Fitting a helical minibinder to a DUF2807 domain

How does a small protein grip a surface that offers so few large side chains to hold? This site, on a DUF2807 domain-containing protein from Capnocytophaga sp. oral taxon 878, consists of strands and loops rich in glycine, alanine and threonine, with valines, asparagines and arginines among them. A partner has to cover the nonpolar atoms without crowding the backbone or stranding polar groups.

The target: MTMKKLITFLFGILVSVTACSQEKNMVTENRNVGAYTQIEVSGAYVIVLTEGTIGELTVKAPEKSLPYLITKVENNTLKISMDNSFNFRRGNFTIYVPVNNQLKGVVVKGTVSIRAEKELEAETLEMKINGTANVNAALKTGALNLRIAGAGSAILSGSTQELAVEINGTGSVNGNNLKAMNATLDIAGAGSINAYVSGELDAIVRGVGSIKVNGNPKVRSQVIKGLGSIKIN

The starting binder, 76 residues forming two helices joined by a loop: DKKFSKDEKEYLKRIVKKEIRKTVKRIQELNKEERQYFKQNEDPNYEIMISFERALKALRKILKKLKKLLKKLEKQ

Structure prediction before any mutation:
């Protein structure tokens, strides 16, 4: 039996039993953590970026697991992690994190699903994926900087004046519906970037990958140092 | 089809081999994280389970493509 077949089998069985158990044991807890402009997430969570009162988090999780979730603001940074002394089985965490146009950054360590309930407005937003993340968000930003050092998938929509995407790890960035004025797209690792750019474009493939850009941009630079393609329409 | 010089082929082989190693290491690390997640969580989050599955599928697809590219470079 291959590792893939074993994992798939355990996943199927666990999901069936877990679905029944989850509905009985899930509770909602509100937490007041204070103001933040940065979010750092370490562990395995679903993060929902919401409108709401900054610092008033909503946590949906099994009741027994709640005391082990750490939600703390230090130096304008909301830090979400698990207590290291925990030998208890951890549960299903969904954390609703209010944000506004003062949000400046999100850093992911671990395996995280991030989605935004409404279009995120920010002057400058940095997203760093050092673990594994699945990001789905609509944005209206002055600048968006996305760096993938681990494994990441992002589906982005809306608009930004300046877009920077750097894949040092392995990743897929689908920005076909994110209208960018100017963009810098860089694949140093492995993966793909799809973008819509109407102004100036810098694109480089250093590792192995593909960059596809629509929007008839003015190409400032287009360089393939590794193996792959850059297609600009 | 583009023809690469001998020196260009050796350079590209090194890049592809490096990305293969990195991708294999990422798959191994993610498999370990997934096993730990299930061991530590009797009631795991479905979205997180899908995130592991989706990431592993994507990494394995890229690994297969990288190995295919390497074989093509070695044939020339």

All structures and binding outcomes here are computed, and none has been checked by experiment. Each mutant is built on the incumbent, the best design so far, and compared with it. Mutations are always in the binder, and target residues are labelled as such.

Q: Would L12Y be a predicted gain or a loss for binding to the target?

A: Neither one. L12, in the first helix, rests on target G226, and tyrosine does the same. Glycine has no side chain to interlock with, so a larger ring may have little more to grip. A hydrogen bond also appears between binder S51 and target N134, without evident benefit. L12 stays.

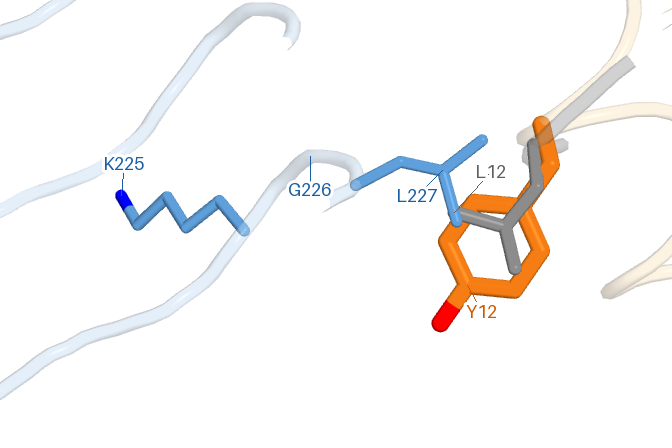
L12Y near target K225, G226 and L227, with the old side chain gray, the new one orange and target residues blue. In every panel, a dashed line is a polar contact in that particular model; some don't hold up in repeat predictions, and the text doesn't count them.

Q: What's the verdict on K39L?

A: Neutral. Predicted binding is unchanged. Neither lysine nor leucine at this loop position keeps up a contact with the target, so trading a charge for a hydrophobic group has little to act on. K39 stays.

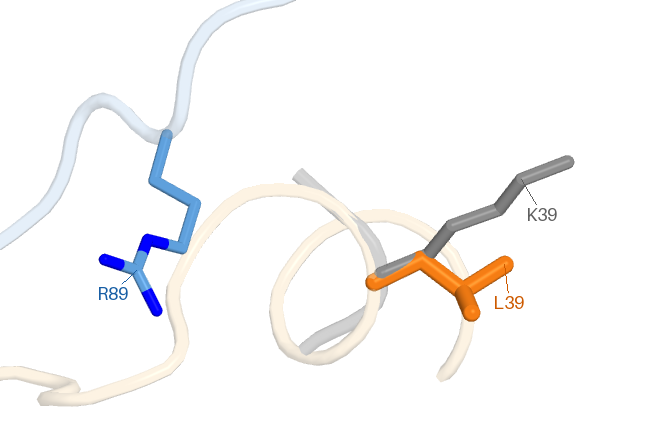
K39L, shown with target R89.

Q: Should E34G be considered a gain-of-binding variant?

A: No, the predicted effect is neutral. Position 34, in the first helix, has no lasting target contact before or after. Glycine generally makes a helix less stable, but no such cost shows here. The incumbent keeps E34.

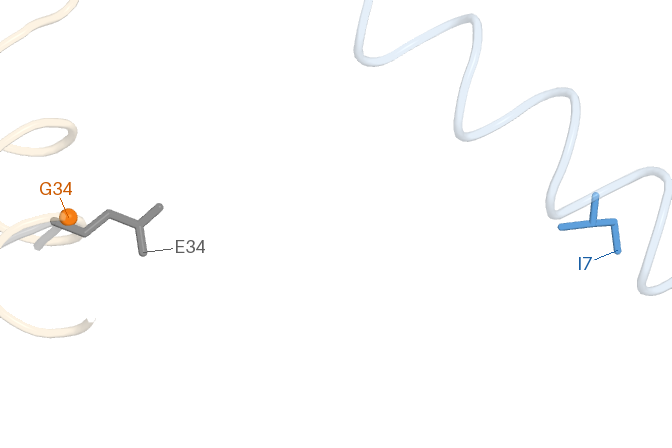
E34G, shown with target I7.

Q: Good or bad for binding: D43E?

A: Neither good nor bad, as modelled. D43, in the connecting loop, lies against target Q22 and hydrogen-bonds to it. Glutamate, one carbon longer, gives that up and only grazes target E23, K24 and N92, while binder S51 again bonds to target N134. The Q22 contact seems dispensable, though the two changes could offset each other. D43 remains.

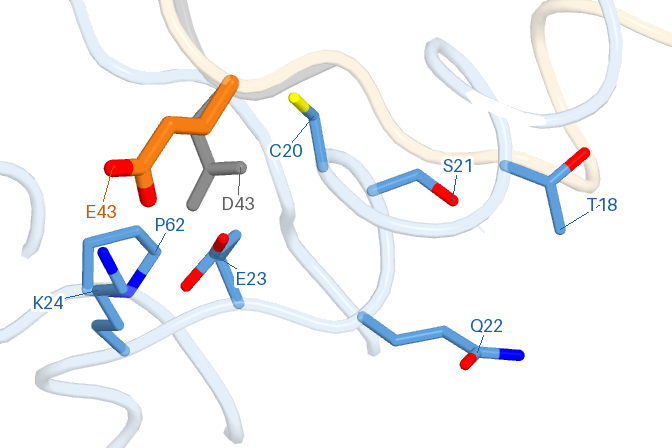
D43E among target residues including Q22, E23 and K24.

Q: Does the I48M variant show enhanced affinity over the incumbent?

A: Yes, predicted affinity is enhanced. I48, in the second helix, sits on a largely nonpolar patch formed by target A44, Y45, V46, T111 and V112. Methionine covers the same patch except for V112, so the gain does not come from touching more residues. Its flexible, unbranched chain may settle better than isoleucine, which branches next to the backbone. The bond from binder S51 to target N134 appears too, but it also accompanied neutral mutants. I48M is carried forward.

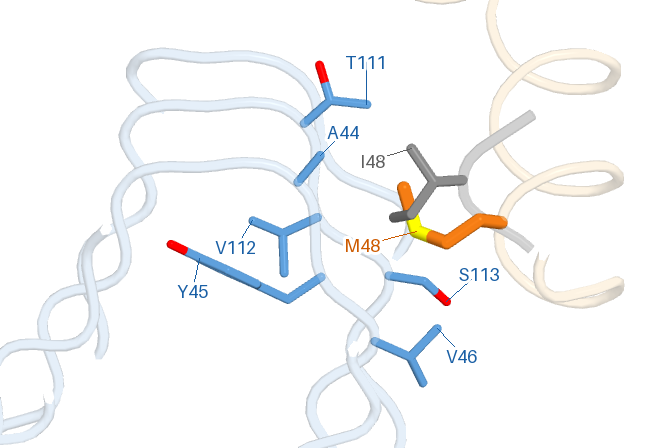
I48M beside target A44, Y45, V46, T111, V112 and S113.

Q: Could I trouble you to assess whether Q40G+E42Y+S51M turns this binder into a better or a worse binder?

A: A better binder, by prediction. In the loop, G40 gives up the glutamine's packing against target R90, and position 42 has no stable contact as either residue. In the second helix, M51 replaces serine's hydrogen bonding to target N134 with packing on target T111 and N134. Binder R26 also loses its hydrogen bond to target T170.

Extending the nonpolar cover next to binder M48 is a plausible source of the gain, but no mutant separates these mutations. All three join the incumbent.

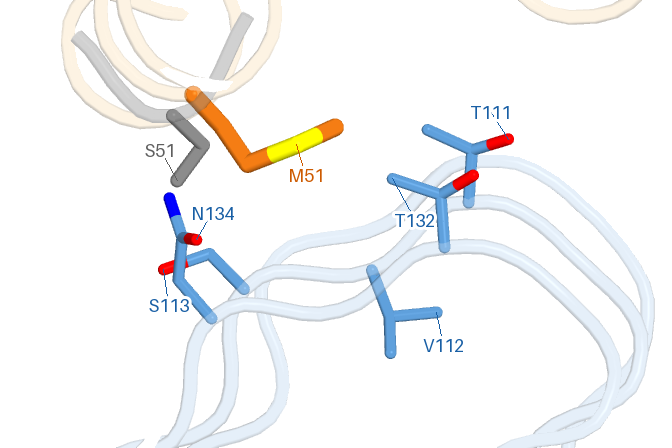
S51M with target T111, V112, S113, T132 and N134.

Q: Would I15N+D43Y+L69F be a gain or a loss for binding?

A: A predicted loss. I15, in the first helix, lies on target G207, a contact the smaller, polar asparagine fails to hold. Y43 keeps the backbone hydrogen bond that D43 now makes to target N92. F69, in the second helix, touches target V208 as well as the L227 that leucine reached. Elsewhere, binder R26 regains its bond to target T170, and binder K22 loses one to the backbone of target N168.

Uncovering the glycine is a reasonable suspect, although the blame cannot be divided. None of the mutations is kept.

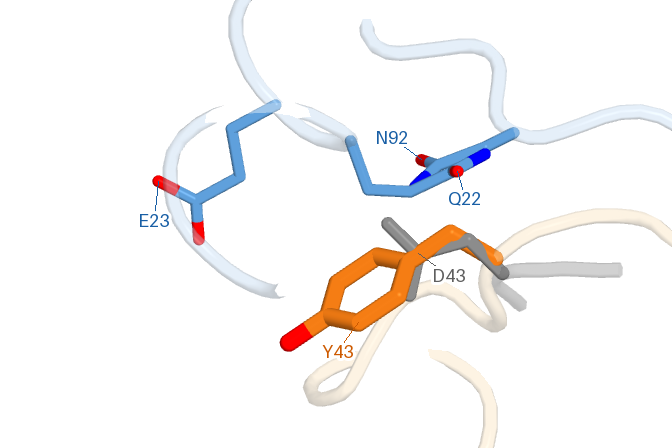
D43Y with target Q22, E23 and N92.

Q: What's the verdict on L12Y in the present incumbent?

A: Neutral, with binding computed to be about the same. Tyrosine now reaches target L227 in addition to the G226 that leucine covers, and binder Y11 gains a hydrogen bond to the backbone of target K225. Extra contacts evidently need not add up to an advantage. L12 is retained.

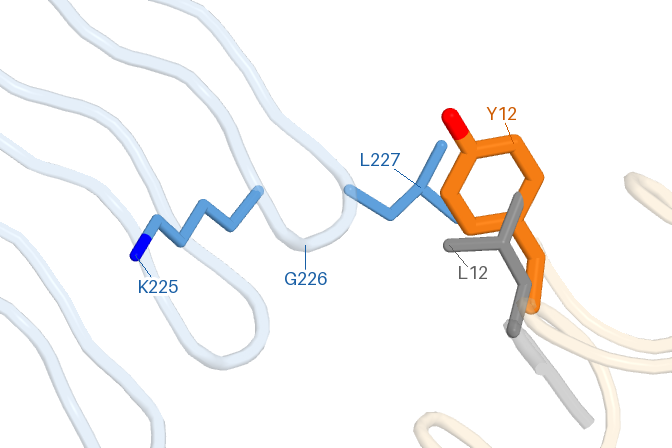
L12Y alongside target K225, G226 and L227.

Q: Should E33D be considered a gain-of-binding variant?

A: No, it is neutral in the model. E33, in the first helix, forms a salt bridge with target R90. The shorter aspartate pairs with target R89 instead and hydrogen-bonds to target T111, while binder M51 picks up target A133. With neighbouring arginines on offer, either acid can apparently find a partner. E33 stays.

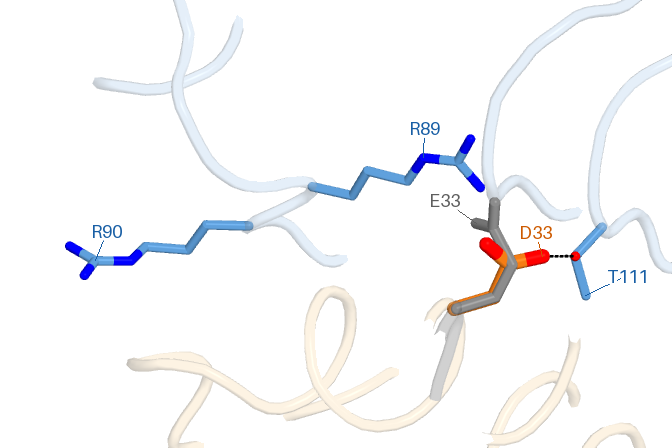
E33D with target R89, R90 and T111.

Q: Good or bad for binding: T23Y?

A: Bad, and by a large predicted margin. T23, in the first helix, only brushes target T170. Tyrosine presses onto target A190, and the whole binder shifts. Binder I62 now meets A190 too, but binder L12, I15 and E19 come away from target G226, G207 and G189, respectively. The ring probably acts as a wedge where there is room only for something small. The mutant is discarded.

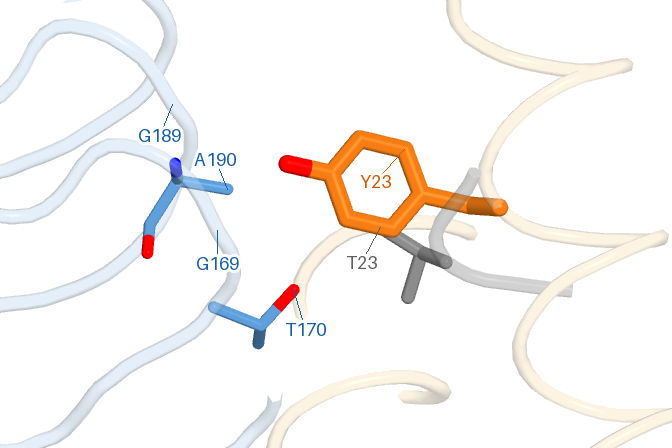
T23Y with target G169, T170, G189 and A190.

Q: Does the M48T variant show enhanced affinity over the incumbent?

A: No, modelled affinity is diminished. Methionine spans target A44, Y45, V46 and T111, whereas threonine only skims Y45 and V46. Short, branched and partly polar, it likely leaves much of the patch uncovered. M48 stays.

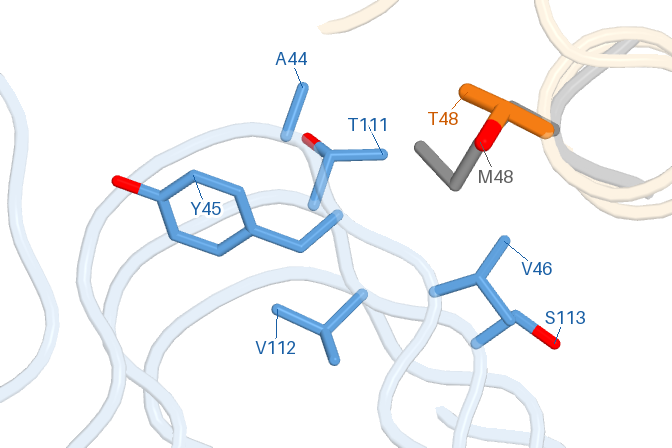
M48T facing target A44, Y45, V46, T111, V112 and S113.

Q: Does D43E turn the present incumbent into a better or a worse binder?

A: Neither; it is expected to stay comparable. D43 hydrogen-bonds to target N92 through its backbone, and E43 has only a glancing contact there. Losing that bond carries no clear cost, which suggests that this part of the loop contributes little. D43 is left in place.

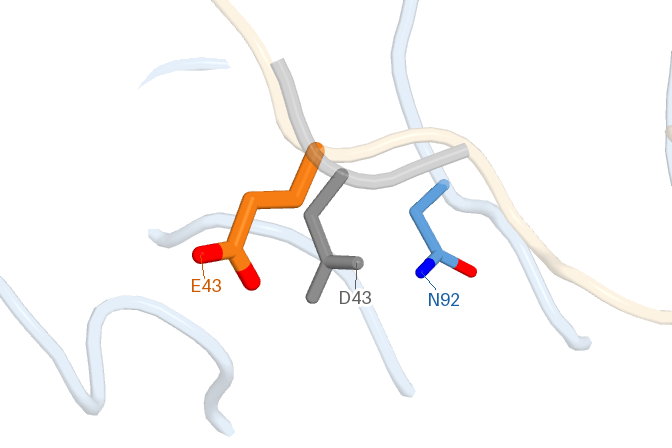
D43E next to target N92.

Q: Would P44G+M48I+L69F be a gain or a loss for binding?

A: A loss, the modelling says. Loop position 44 hardly meets target N92 as either proline or glycine, though glycine may loosen the loop. I48 holds target Y45 and V46 and adds V112, but lets go of A44 and T111. F69 again adds target V208 to L227. Binder N45 gains target V46 and binder M51 gains target V112 and A133, while binder I62 leaves target T170.

The result agrees with the earlier preference for methionine over isoleucine at 48, but the other mutations may contribute. The incumbent stands.

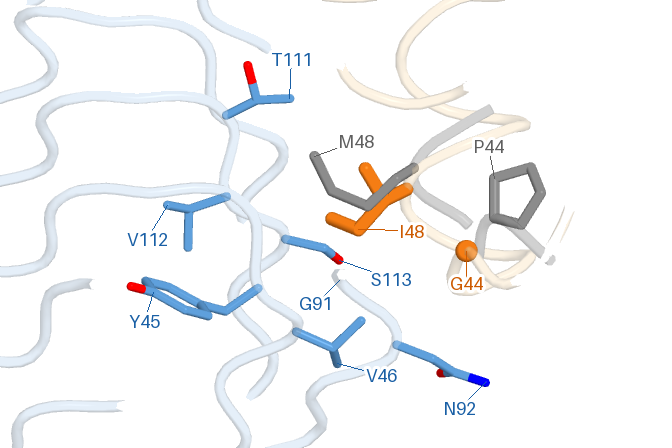
M48I and P44G with target residues including Y45, V46, N92 and V112.

Q: What's the verdict on M48W?

A: Unfavourable, with weaker predicted binding. Tryptophan keeps target A44, Y45 and V46, hydrogen-bonds to the A44 backbone and spreads to target G91, N92 and F93, but leaves T111. Binder L30, M51 and L66 gain packing on target T111, V112 and A190, respectively. Against that, binder D43 and N45 lose hydrogen bonds to target N92 and T94, and binder M51 slips off target N134.

The rigid ring seems to win its contacts by disturbing its neighbours. Taken with threonine and isoleucine, this suggests that fit matters more than size here. M48 is kept.

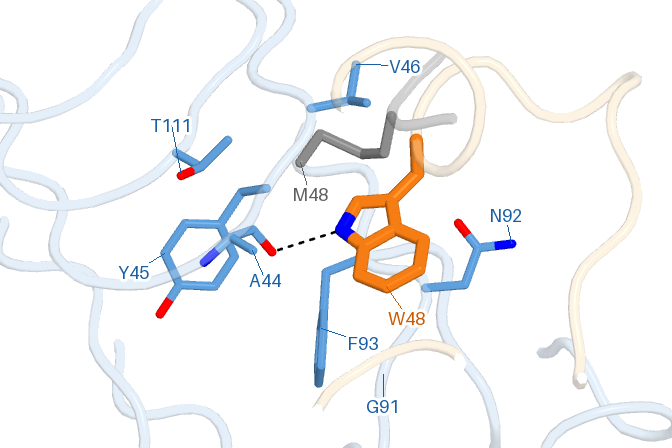
M48W with target A44, Y45, V46, G91, N92, F93 and T111.

Q: Should L30F+E33A+F52Y be considered a gain-of-binding variant?

A: No, it is predicted to lose binding. In the first helix, F30 adds target T111 to leucine's contact with T132, and A33 abandons the salt bridge to target R90. In the second, Y52 sits on target T111 as phenylalanine did, and binder M51 gains target V112.

Removing the acid could be costly, since the tolerated E33D preserved a salt bridge. Crowding around target T111 is also possible, and this mutant cannot distinguish the two. It is set aside.

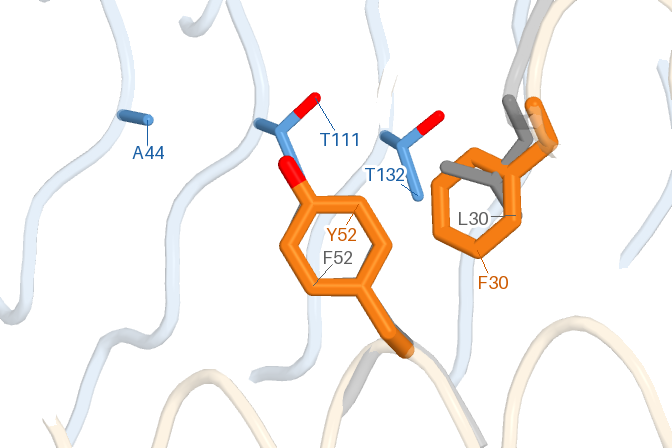
L30F and F52Y with target A44, T111 and T132.

Q: Good or bad for binding: E47S?

A: Bad, according to the prediction. E47, in the second helix, lies against target V46 and R115 and forms a salt bridge with the arginine. Serine lacks both the reach and the charge, and scarcely touches V46. Binder R26 recovers its bond to target T170, but that apparently cannot make up for the lost packing and charge pairing. E47 stays.

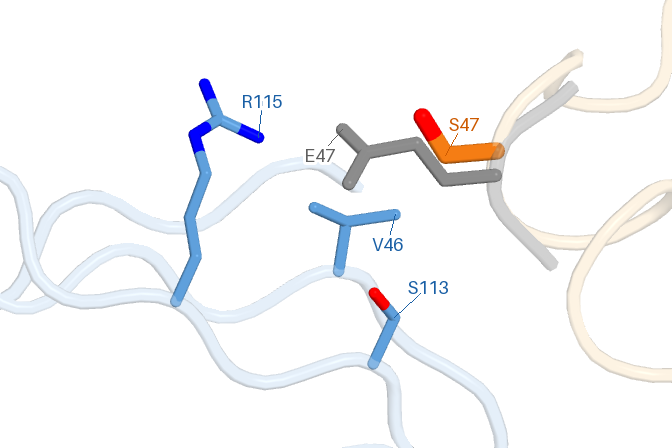
E47S with target V46, S113 and R115.

Q: Does the F4M+E19Y+I62V variant show enhanced affinity over the incumbent?

A: No, computed affinity is greatly diminished. Near the binder's N-terminus, M4 loses phenylalanine's faint contact with target L227. In the first helix, Y19 keeps glutamate's packing on target G189, adds G207 and V208, and hydrogen-bonds to the target A188 backbone. In the second, V62 gives up isoleucine's hold on target T170 and just grazes A190. Binder L12 and I15 lose their target glycines, and binder K22 loses its bond to target N168.

The pattern recalls T23Y, so a ring may again be propping the first helix away, though E19Y is not tested alone. None of these mutations is adopted.

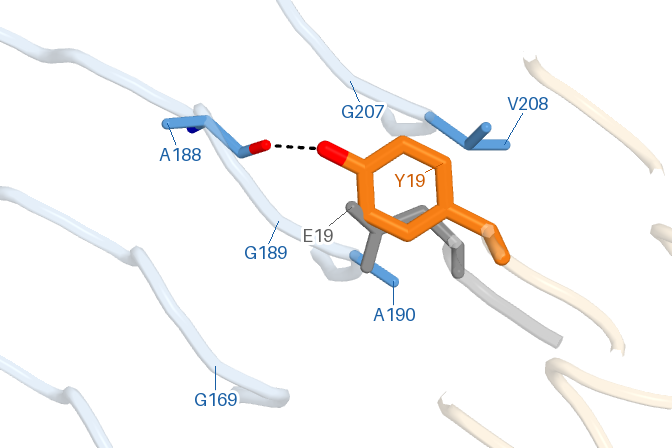
E19Y with target G169, A188, G189, A190, G207 and V208.

Q: Does A58M make this a better or a worse binder?

A: A better binder, as predicted. A58, in the second helix, makes no sustained contact, whereas methionine reaches target G152, G171 and S172. A flexible chain can plausibly lie along these small residues and fill unused space. The bond from binder R26 to target T170 returns, but it also did so in mutants that fared worse, making the new packing the likelier explanation. A58M is carried forward.

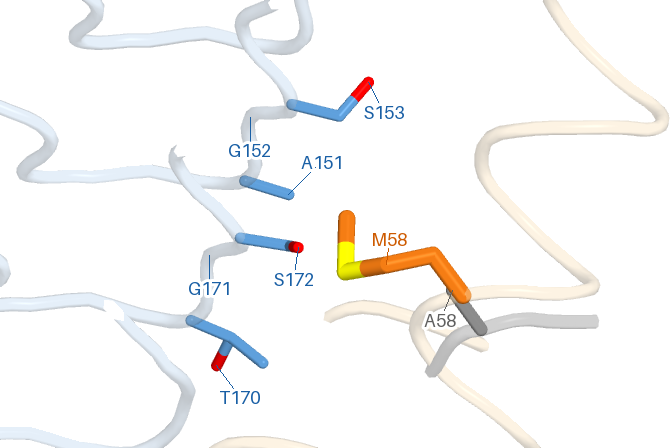
A58M with target A151, G152, S153, T170, G171 and S172.

The best design overall is Q40G+E42Y+I48M+S51M+A58M. It is predicted to bind far better than the starting design, with a confidently modelled interface.

Its sequence: DKKFSKDEKEYLKRIVKKEIRKTVKRIQELNKEERQYFKGNYDPNYEMMIMFERALKMLRKILKKLKKLLKKLEKQ

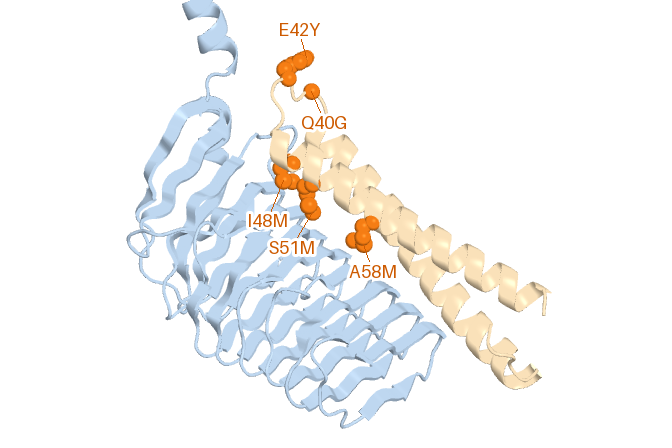
The final complex, with the target pale blue, the binder pale orange and side chains that differ from the start as orange spheres.

What does this target want from a binder? The predictions favor flexible, nonpolar side chains on the second helix. Methionine is supported by single mutations at 48, over target A44, Y45, V46 and T111, and at 58, over target G152, G171 and S172. Binder M51, on target T111 and N134, fits the theme but is supported only as part of a group. The predictions also favor glutamate at 47, opposite target R115, and less certainly an acid at 33, near target R89 and R90.

Along the glycine-rich loops, the favored designs keep binder L12, I15 and E19 seated on the target, with a small residue at 23. Binder F52, L59, I62, L66 and L69 supply further nonpolar packing, though none is tested alone. Positions 34, 39 and 43 tolerate the single mutations tried. The predictions argue against a bulky ring at 23 and possibly at 19, against a short, branched or oversized residue at 48, and against new contacts that come at the price of unseating the first helix.